Researcher: The surface this nanobody covers is a mainly helical face of its target, a DUF6285 domain-containing protein from Phenylobacterium.

The target sequence is: MITHPRTEELVESVRLWIDEIRPTLDPRNAFLARVAANALATVHRELTHGPDAEADAVRLVSGLLDREGGHAELNSELCDRIRSGDFTVETPGLLAALAVMARNQLAIDQPNYKPEGSL

The starting nanobody, numbered sequentially and not by an antibody scheme, is: QVQLVESGGGLVQAGGSLTLSCVASGRTYSTLAMGWFRQAPGKEREFVAAIRWSRGRTNYADSVKGRFTISRDDAKNTVYLQMNSLKPEETAVYYCAADVRGLNGPFREEYVYWGQGTQVTVSS

In silico complex, binder last:
């Protein structure tokens, strides 16, 4: 059994420490610390949400296609089905799944963005 | 559409254990996280625990950490809540809930599907 911190927890701990000390730094170093903290926040989002978003997409697309597969494999088939017209806007669950996948990707790319109608 | 059915509630002595089950049916792949809420008489429904179907990330209310364990069985579309060291104040109706965005967070407004609830009574 392993009880050590996960990589994303270590990254977040360092980011929080940088934010804690930033007010004590001169203006040049405070600016550099903010840039570093923002970079770590991006890495933390990718480490925590990226794998989850990918796994969620696999679950959603696997259910739509009624088959198992890897992320790239499933996405390629989904795209093929949409291009061929086998899947359309009337396909049960397609638009809902696409909306969830798009929103999960947006949360990674732009965490402060709040599109109209969210929640 | 997704339907959720809870089971496993009942009467138990304080300090005892109980396992709740929630079976999901319908378009189950559209639910990305599932969890448990509870509502004591005269109180608002409060978060207990949640788990993601993918990767198994869990979230627990502080009041139950270390005593309750949430788990899932993908093959049966079932989520379990193992409750140990039960206290009389944990007497409530326990509801299974499902989230379609995979947030597995503590806010009941994020959960789209709900079961009818199962009563848990902890006697002192």
């Amino acid at each position: 059994m392993i009880t050590h911190p996960r990589t994303e927890e270590l990254v977040e701990s360092v980011r929080l420490w940088i934010d804690e000390i930033r007010p004590t730094l001169d203006p040049r170093n405070a600016f550099l610390a903010r840039v570093a903290a923002n970079a770590l926040a991006t890495v933390h989002r990718e480490l925590t949400h990226g794998p989850d978003a990918e796994a969620d997409a696999v679950r959603l697309v696997s259910g739509l296609l009624d088959r198992e597969g890897g992320h790239a494999e499933l996405n390629s088939e989904l795209c093929d089905r949409i291009r061929s017209g086998d899947f359309t806007v009337e396909t049960p669950g397609l638009l809902a799944a696409l909306a969830v996948m798009a929103r999960n990707q947006l949360a990674i790319d732009q965490p402060n963005y709040k599109p109209e109608g969210s929640l | 559409q997704v339907q959720l059915v809870e089971s496993g509630g009942g009467l138990v002595q304080a300090g005892g254990s109980l396992t709740l089950s929630c079976v999901a049916s319908g378009r189950t792949y559209s639910t990305l996280a599932m969890g448990w809420f509870r509502q004591a008489p005269g109180k608002e429904r409060e978060f207990v625990a949640a788990i993601r179907w993918s990767r198994g990330r869990t979230n627990y209310a502080d009041s139950v950490k270390g005593r309750f364990t949430i788990s899932r069985d993908d093959a049966k579309n079932t989520v379990y809540l193992q409750m140990n060291s039960l206290k009389p104040e944990e007497t409530a109706v326990y509801y299974c809930a499902a989230d379609v965005r995979g947030l597995n967070g503590p806010f009941r407004e994020e959960y789209v599907y709900w079961g009818q609830g199962t009563q848990v009574t902890v006697s002192s």

How does it sit?

Modeller: Its CDR1 loop lies along target Arg59 and Leu60, while CDR2 arginines pair with target Asp52 and Asp56. Every structure and outcome here comes from computational prediction, not measurement. Each step mutates the binder and is compared with the current lead, the best design so far.

Researcher: Say whether serine in place of Arg55, with asparagine in place of Arg57, raises predicted binding.

Modeller: It doesn't; it lowers it. Both CDR2 arginines form salt bridges with target Asp52, and Arg55 also rests against target Pro51 and Ala55. The variant has no reliable pose, but losing positive charge beside an aspartate is a plausible cause.

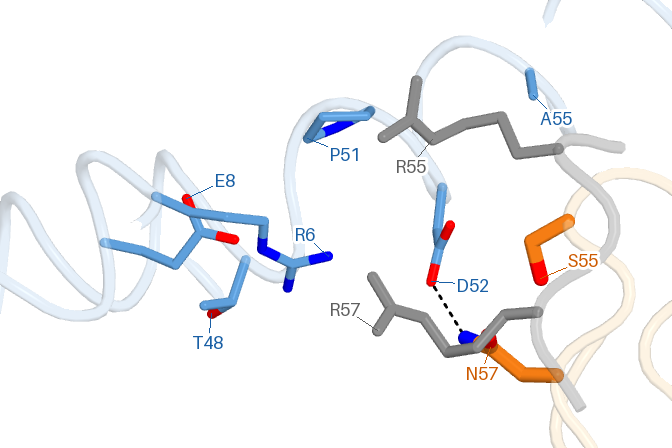
Serine in place of Arg55 and asparagine in place of Arg57 near target Asp52, with old side chains gray, new ones orange and target residues blue. Throughout, dashed lines are the polar contacts of just the one model drawn; only those that persist from model to model count as bonds in the text.

Researcher: Assume threonine goes in place of both Gly105 and Pro106. Is binding predicted to drop?

Modeller: No, it's predicted to rise, and this becomes the current lead. Neither CDR3 position touches the target steadily, before or after. The pose shifts, bringing binder Leu103 against target His49, Asp52 and Ala53 at the cost of some CDR2 contacts. Replacing a flexible glycine and a rigid proline may reshape the loop.

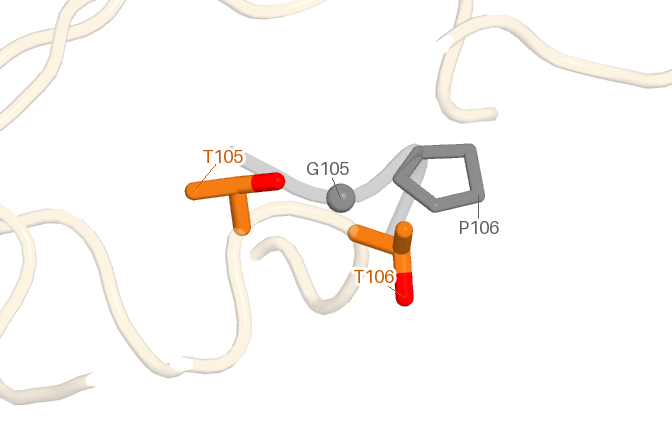
Threonine in place of Gly105 and Pro106, with no target residue near enough to draw.

Researcher: Is valine in place of Ser54, with histidine in place of Asn104, predicted to gain affinity?

Modeller: No, it reduces predicted affinity. In the lead, binder Ser54 only grazes target Ala55 and Arg59, and binder Asn104 grazes target Ser118 and Leu119. The variant's placement is uncertain, and those faint contacts don't explain the loss.

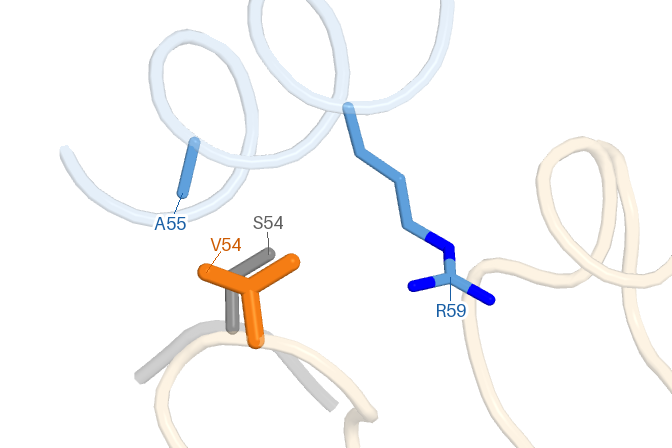
Valine in place of Ser54, beside target Ala55 and Arg59.

Researcher: Label tyrosine in place of Leu32, with alanine in place of Ser54, as a predicted gain, loss or neutral change.

Modeller: A large loss. Leu32 in CDR1 nestles against target Asp56, Arg59 and Leu60, whereas Ser54 is marginal. An aromatic ring may be too bulky for the leucine's site, though no dependable pose emerges to check that.

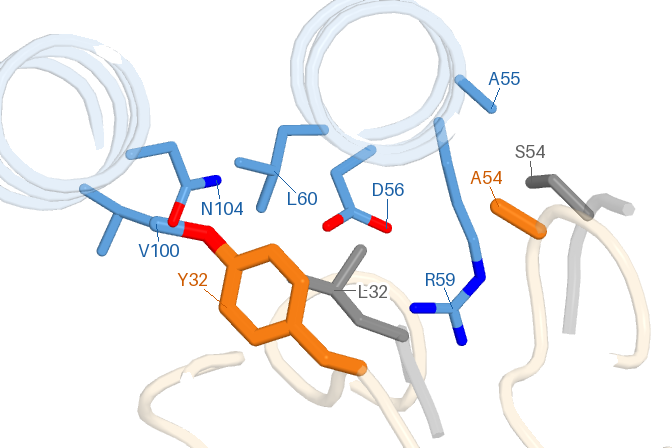
Tyrosine in place of Leu32 and alanine in place of Ser54, near target Ala55, Asp56, Arg59 and Leu60.

Researcher: I'm curious whether isoleucine in place of Thr31, with asparagine in place of Asp99, holds the target more firmly.

Modeller: Yes, much more firmly in the prediction, and both carry forward. Binder position 31 keeps its backbone hydrogen bond to target Arg59, and position 99 still makes no steady contact. Binder Leu32 trades target Arg59 for Val100, while binder Tyr29 gains target Leu60 and binder Arg55 settles against target Asp52. The benefit looks indirect, and neither mutation can take sole credit.

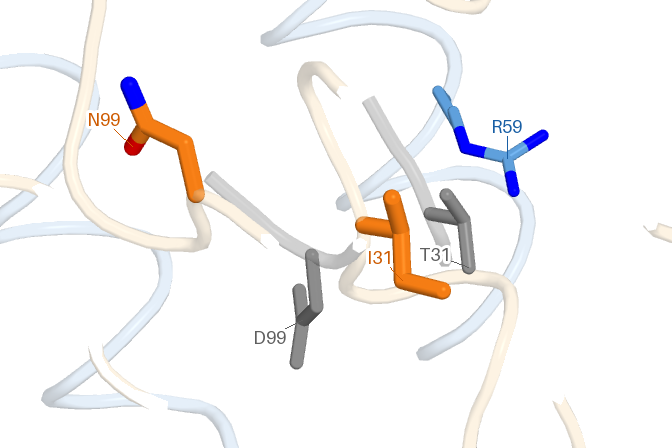
Isoleucine in place of Thr31 and asparagine in place of Asp99, with target Arg59.

Researcher: What affinity change is expected for tryptophan in place of Leu103, with serine in place of Asn104?

Modeller: A large decrease. Binder Leu103 fits among target Asp52, Ala53, Asn104, Ile108 and Leu119. Tryptophan keeps the backbone hydrogen bond to target Asn104 and touches Ile108, but otherwise moves to target His49 and Ala107, suggesting a poorer fit. Serine also loses the hydrogen bond from binder Asn104 to the backbone of target Ser118.

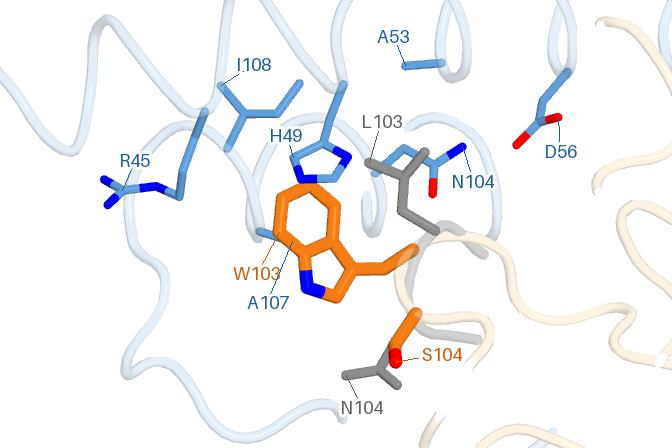
Tryptophan in place of Leu103 and serine in place of Asn104, near target His49, Ala53, Ala107 and Ile108.

Researcher: Say whether threonine in place of Ile31, with lysine in place of Gly102, raises predicted binding.

Modeller: It doesn't; it lowers it sharply. Glycine hardly touches the target, while lysine hydrogen-bonds to target Pro115 and Ser118 and lies against Leu119. However, binder position 31 loses its bond to target Arg59, binder Leu103 its bond to target Asn104, and binder Leu32 its contact with target Val100. The new contacts apparently don't repay that disruption.

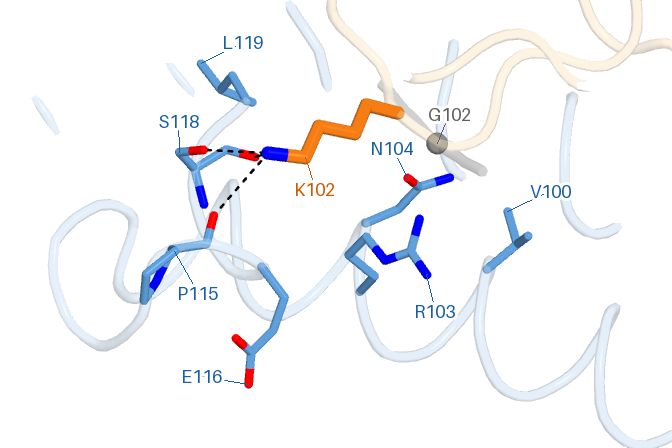
Lysine in place of Gly102, near target Pro115, Ser118 and Leu119.

Researcher: Assume isoleucine goes in place of Ser30, and tyrosine in place of Asn104. Is binding predicted to drop?

Modeller: No, it's predicted to rise, making this the current lead. Binder position 30 just brushes target Leu60 either way. Tyrosine exchanges the hydrogen bond to target Ser118 for packing against target Ala107, Ser118 and Leu119, and binder Asn59 gains a hydrogen bond to that leucine's backbone. A broad ring plausibly suits this surface, though the mutations aren't separated.

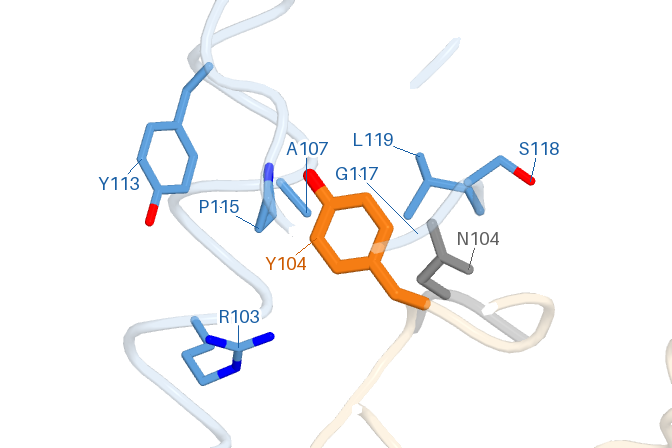
Tyrosine in place of Asn104, beside target Ala107, Ser118 and Leu119.

Researcher: Is phenylalanine in place of Tyr29, with tyrosine in place of Ile31, predicted to gain affinity?

Modeller: No, predicted affinity falls steeply. Both positions keep their backbone hydrogen bonds to target Arg59, and phenylalanine still meets target Gly63 but leaves Leu60. That modest change doesn't fully explain so large a drop.

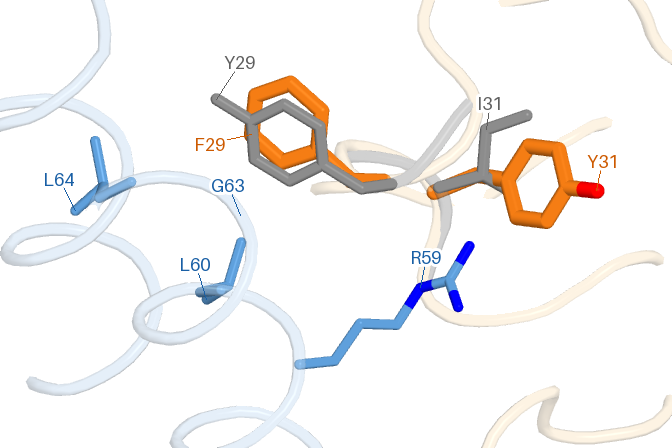
Phenylalanine in place of Tyr29 and tyrosine in place of Ile31, near target Arg59, Leu60 and Gly63.

Researcher: How would you label methionine in place of Arg52, with glutamate in place of Tyr104: gain, loss or neutral?

Modeller: A large predicted loss. Methionine still touches target Asp52 but cannot replace the arginine's salt bridges to target Asp52 and Asp56. Glutamate gives up the ring's packing, the pose shifts, and binder Asn59 loses its hydrogen bond. Either mutation could be costly.

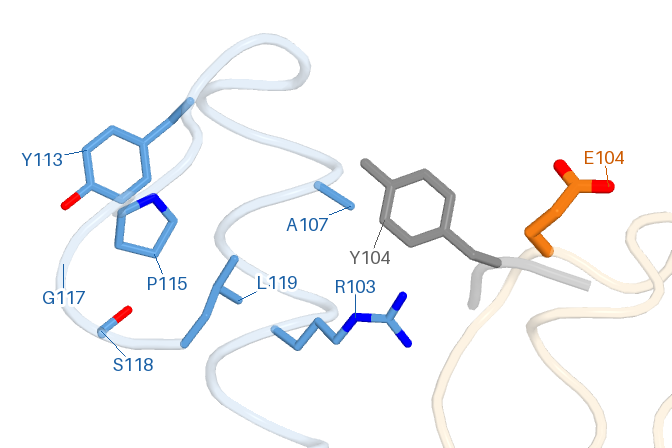
Glutamate in place of Tyr104, near target Ala107, Ser118 and Leu119.

Researcher: I'd like to know whether asparagine in place of Tyr29, with glycine in place of Arg55, binds more firmly than the current lead.

Modeller: No, less firmly, as modelled. Asparagine preserves the backbone bond to target Arg59 but not the packing against target Leu60 and Gly63. Glycine forfeits all of Arg55's contacts, including the salt bridge to target Asp52. Binder Arg57 now leans on that aspartate, seemingly without compensating.

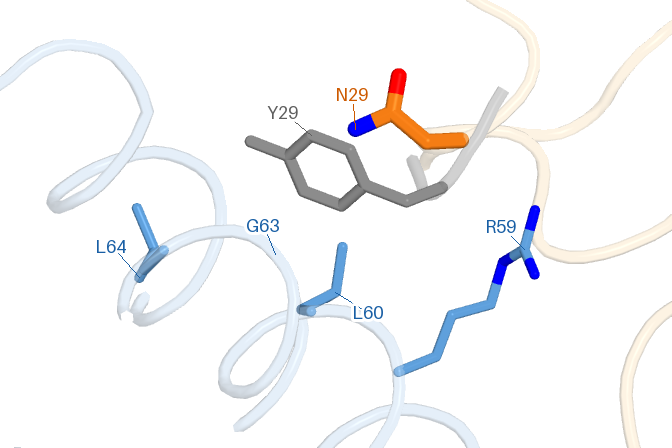
Asparagine in place of Tyr29, near target Arg59, Leu60 and Gly63.

Researcher: What change is expected from glutamine in place of Arg57, with phenylalanine in place of Glu109?

Modeller: A large decrease in affinity. Neutral glutamine only skims target Asp52, where arginine makes a salt bridge. Phenylalanine reaches target Glu116, Gly117 and Ser118 from a position previously without steady contact, but binder Asn59 and Tyr104 both release target Leu119. The added packing seems a poor trade.

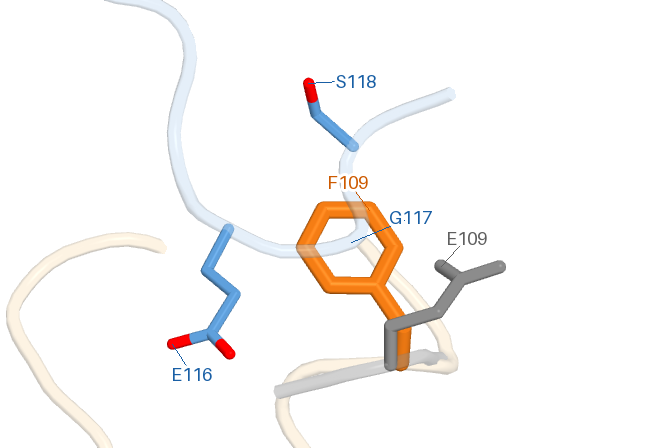
Phenylalanine in place of Glu109, beside target Glu116, Gly117 and Ser118.

Researcher: Say whether proline in place of Leu32, with serine in place of Glu110, raises predicted binding.

Modeller: It doesn't; it lowers it greatly. Proline keeps target Val100 but loses Asp56 and Leu60, and serine drops the salt bridge that binder Glu110 makes with target Arg103. CDR1 picks up contacts elsewhere, but the hold on target Leu119 loosens. Both the leucine's reach and the glutamate's charge may matter.

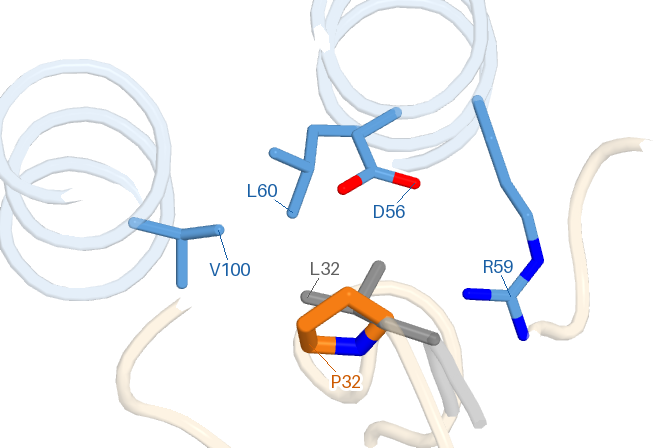
Proline in place of Leu32, near target Asp56, Leu60 and Val100.

Researcher: Assume serine goes in place of Ile30, and glutamate in place of Arg57. Is binding predicted to drop?

Modeller: Yes, predicted to drop a long way. Binder position 30 remains at the fringe of target Leu60. Glutamate turns the salt bridge with target Asp52 into a meeting of negative charges, the likelier cause. Binder Leu103 also slips off target Ile108.

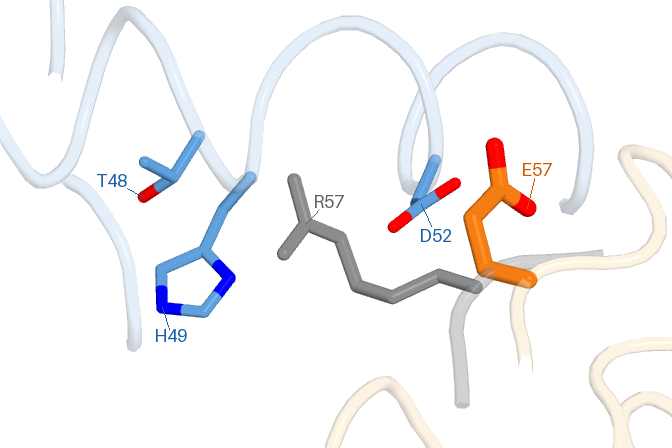
Glutamate in place of Arg57, near target Thr48, His49 and Asp52.

Researcher: Is proline in place of Tyr29, with asparagine in place of Thr106, predicted to gain affinity?

Modeller: No, it reduces predicted affinity. Proline loses the tyrosine's packing and its backbone bond to target Arg59, perhaps by bending CDR1. Binder Thr106 hydrogen-bonds to the backbone of target Ser118 in the current lead, and asparagine makes no lasting contact there.

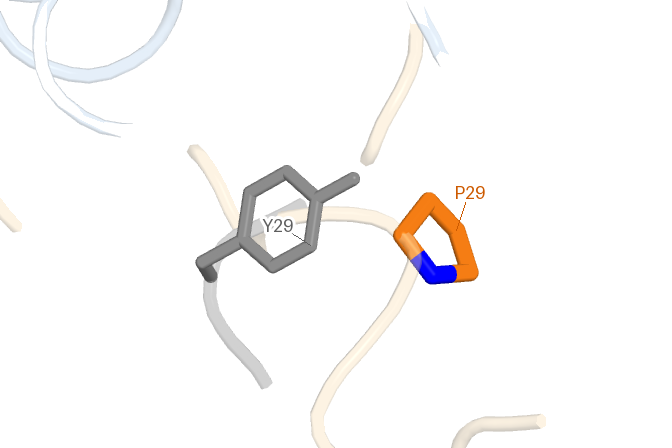
Proline in place of Tyr29, with the old binder laid onto the new pose and no target residue near enough to draw.

Researcher: Label asparagine in place of Arg57, with alanine in place of Gly102, as a predicted gain, loss or neutral change.

Modeller: A large loss. Asparagine hydrogen-bonds to target Asp52 but lacks the arginine's charge. Alanine, like glycine, hardly meets the target, yet binder Leu32 leaves target Val100, as it does in the variant with lysine at 102. That hints at little room for a side chain.

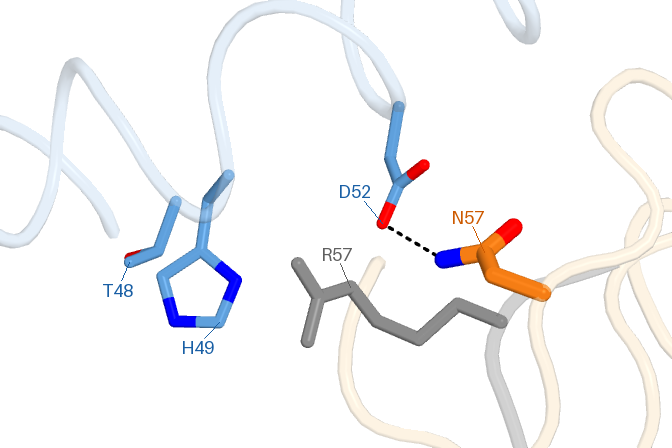
Asparagine in place of Arg57, near target Thr48, His49 and Asp52.

Researcher: I'm curious whether tyrosine in place of Leu32, with phenylalanine in place of Tyr104, holds the target more firmly.

Modeller: No, far less firmly in the prediction. The lead's Leu32 contacts target Asp56, Leu60 and Val100, and its Tyr104 covers target Ala107, Ser118 and Leu119. As before with tyrosine at 32, no trustworthy pose results, which casts suspicion there and leaves the phenylalanine's effect unknown.

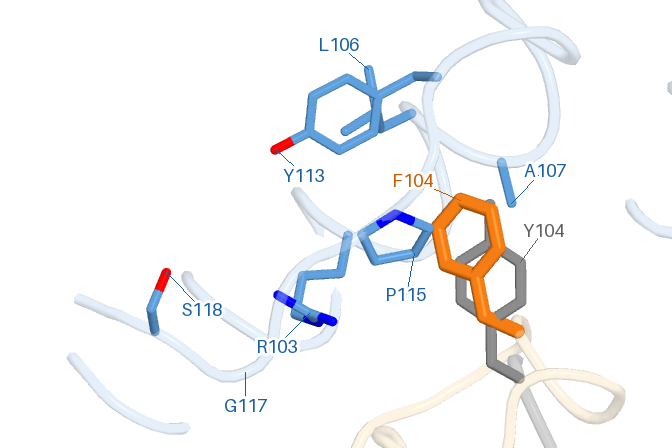
Phenylalanine in place of Tyr104, near target Ala107 and Ser118.

Researcher: What affinity change is expected for tyrosine in place of both Trp53 and Glu109?

Modeller: A decrease. Tyrosine at 53 lies against target Arg59 as tryptophan does, and tyrosine at 109 adds contact with target Pro115. Binder Asn59 and Tyr104 again release target Leu119, but that happens in many weaker variants, so it may be a symptom more than a cause.

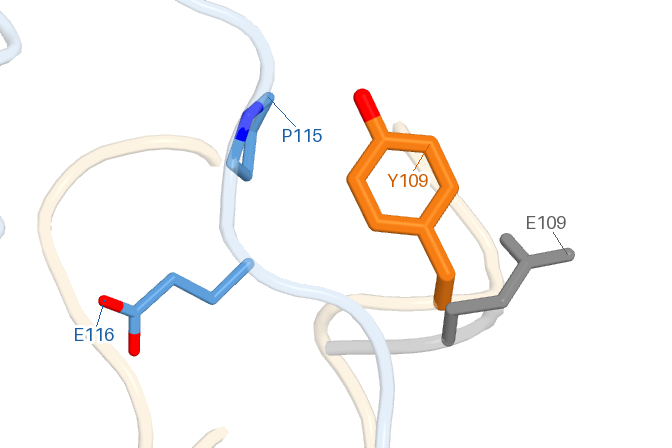
Tyrosine in place of Glu109, beside target Pro115 and Glu116.

Researcher: Which design is best overall?

Modeller: The current lead, which carries Ile30, Ile31, Asn99, Tyr104, Thr105 and Thr106. It is predicted to bind far better than the start, with moderate confidence in the interface.

Its sequence is: QVQLVESGGGLVQAGGSLTLSCVASGRTYIILAMGWFRQAPGKEREFVAAIRWSRGRTNYADSVKGRFTISRDDAKNTVYLQMNSLKPEETAVYYCAANVRGLYTTFREEYVYWGQGTQVTVSS

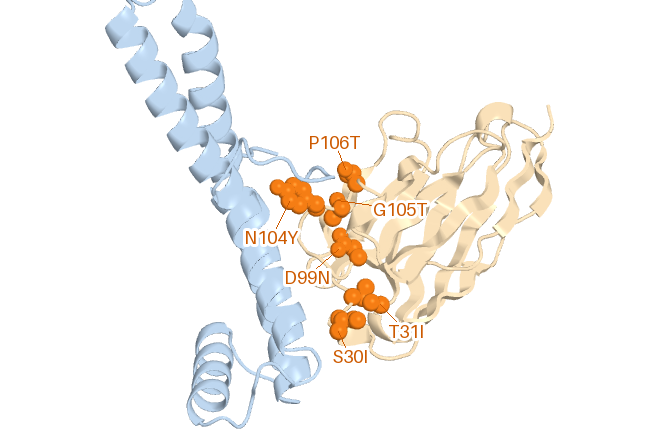
The final complex, with the target pale blue, the binder pale orange and side chains that differ from the start as orange spheres.

Researcher: What does this target want from a binder?

Modeller: Mutations come in pairs, so individual preferences are inferences. The predictions favor positive charge at binder positions 52, 55 and 57, facing target Asp52 and Asp56, and glutamate at 110, facing target Arg103. They favor a CDR1 backbone that hydrogen-bonds to target Arg59, with Tyr29 and Leu32 against target Leu60 and binder Trp53 against that arginine. In CDR3 they favor a compact hydrophobic leucine at 103, tyrosine at 104 against target Ala107 and Leu119, and threonines at 105 and 106 bonding to the backbone of target Ser118.

They disfavor neutralizing or reversing the CDR2 charges, proline at binder 29 or 32, bulky rings at 32 or 103, and side chains at 102. Designs that add contacts, as with aromatics at 109, still fare worse when established ones give way.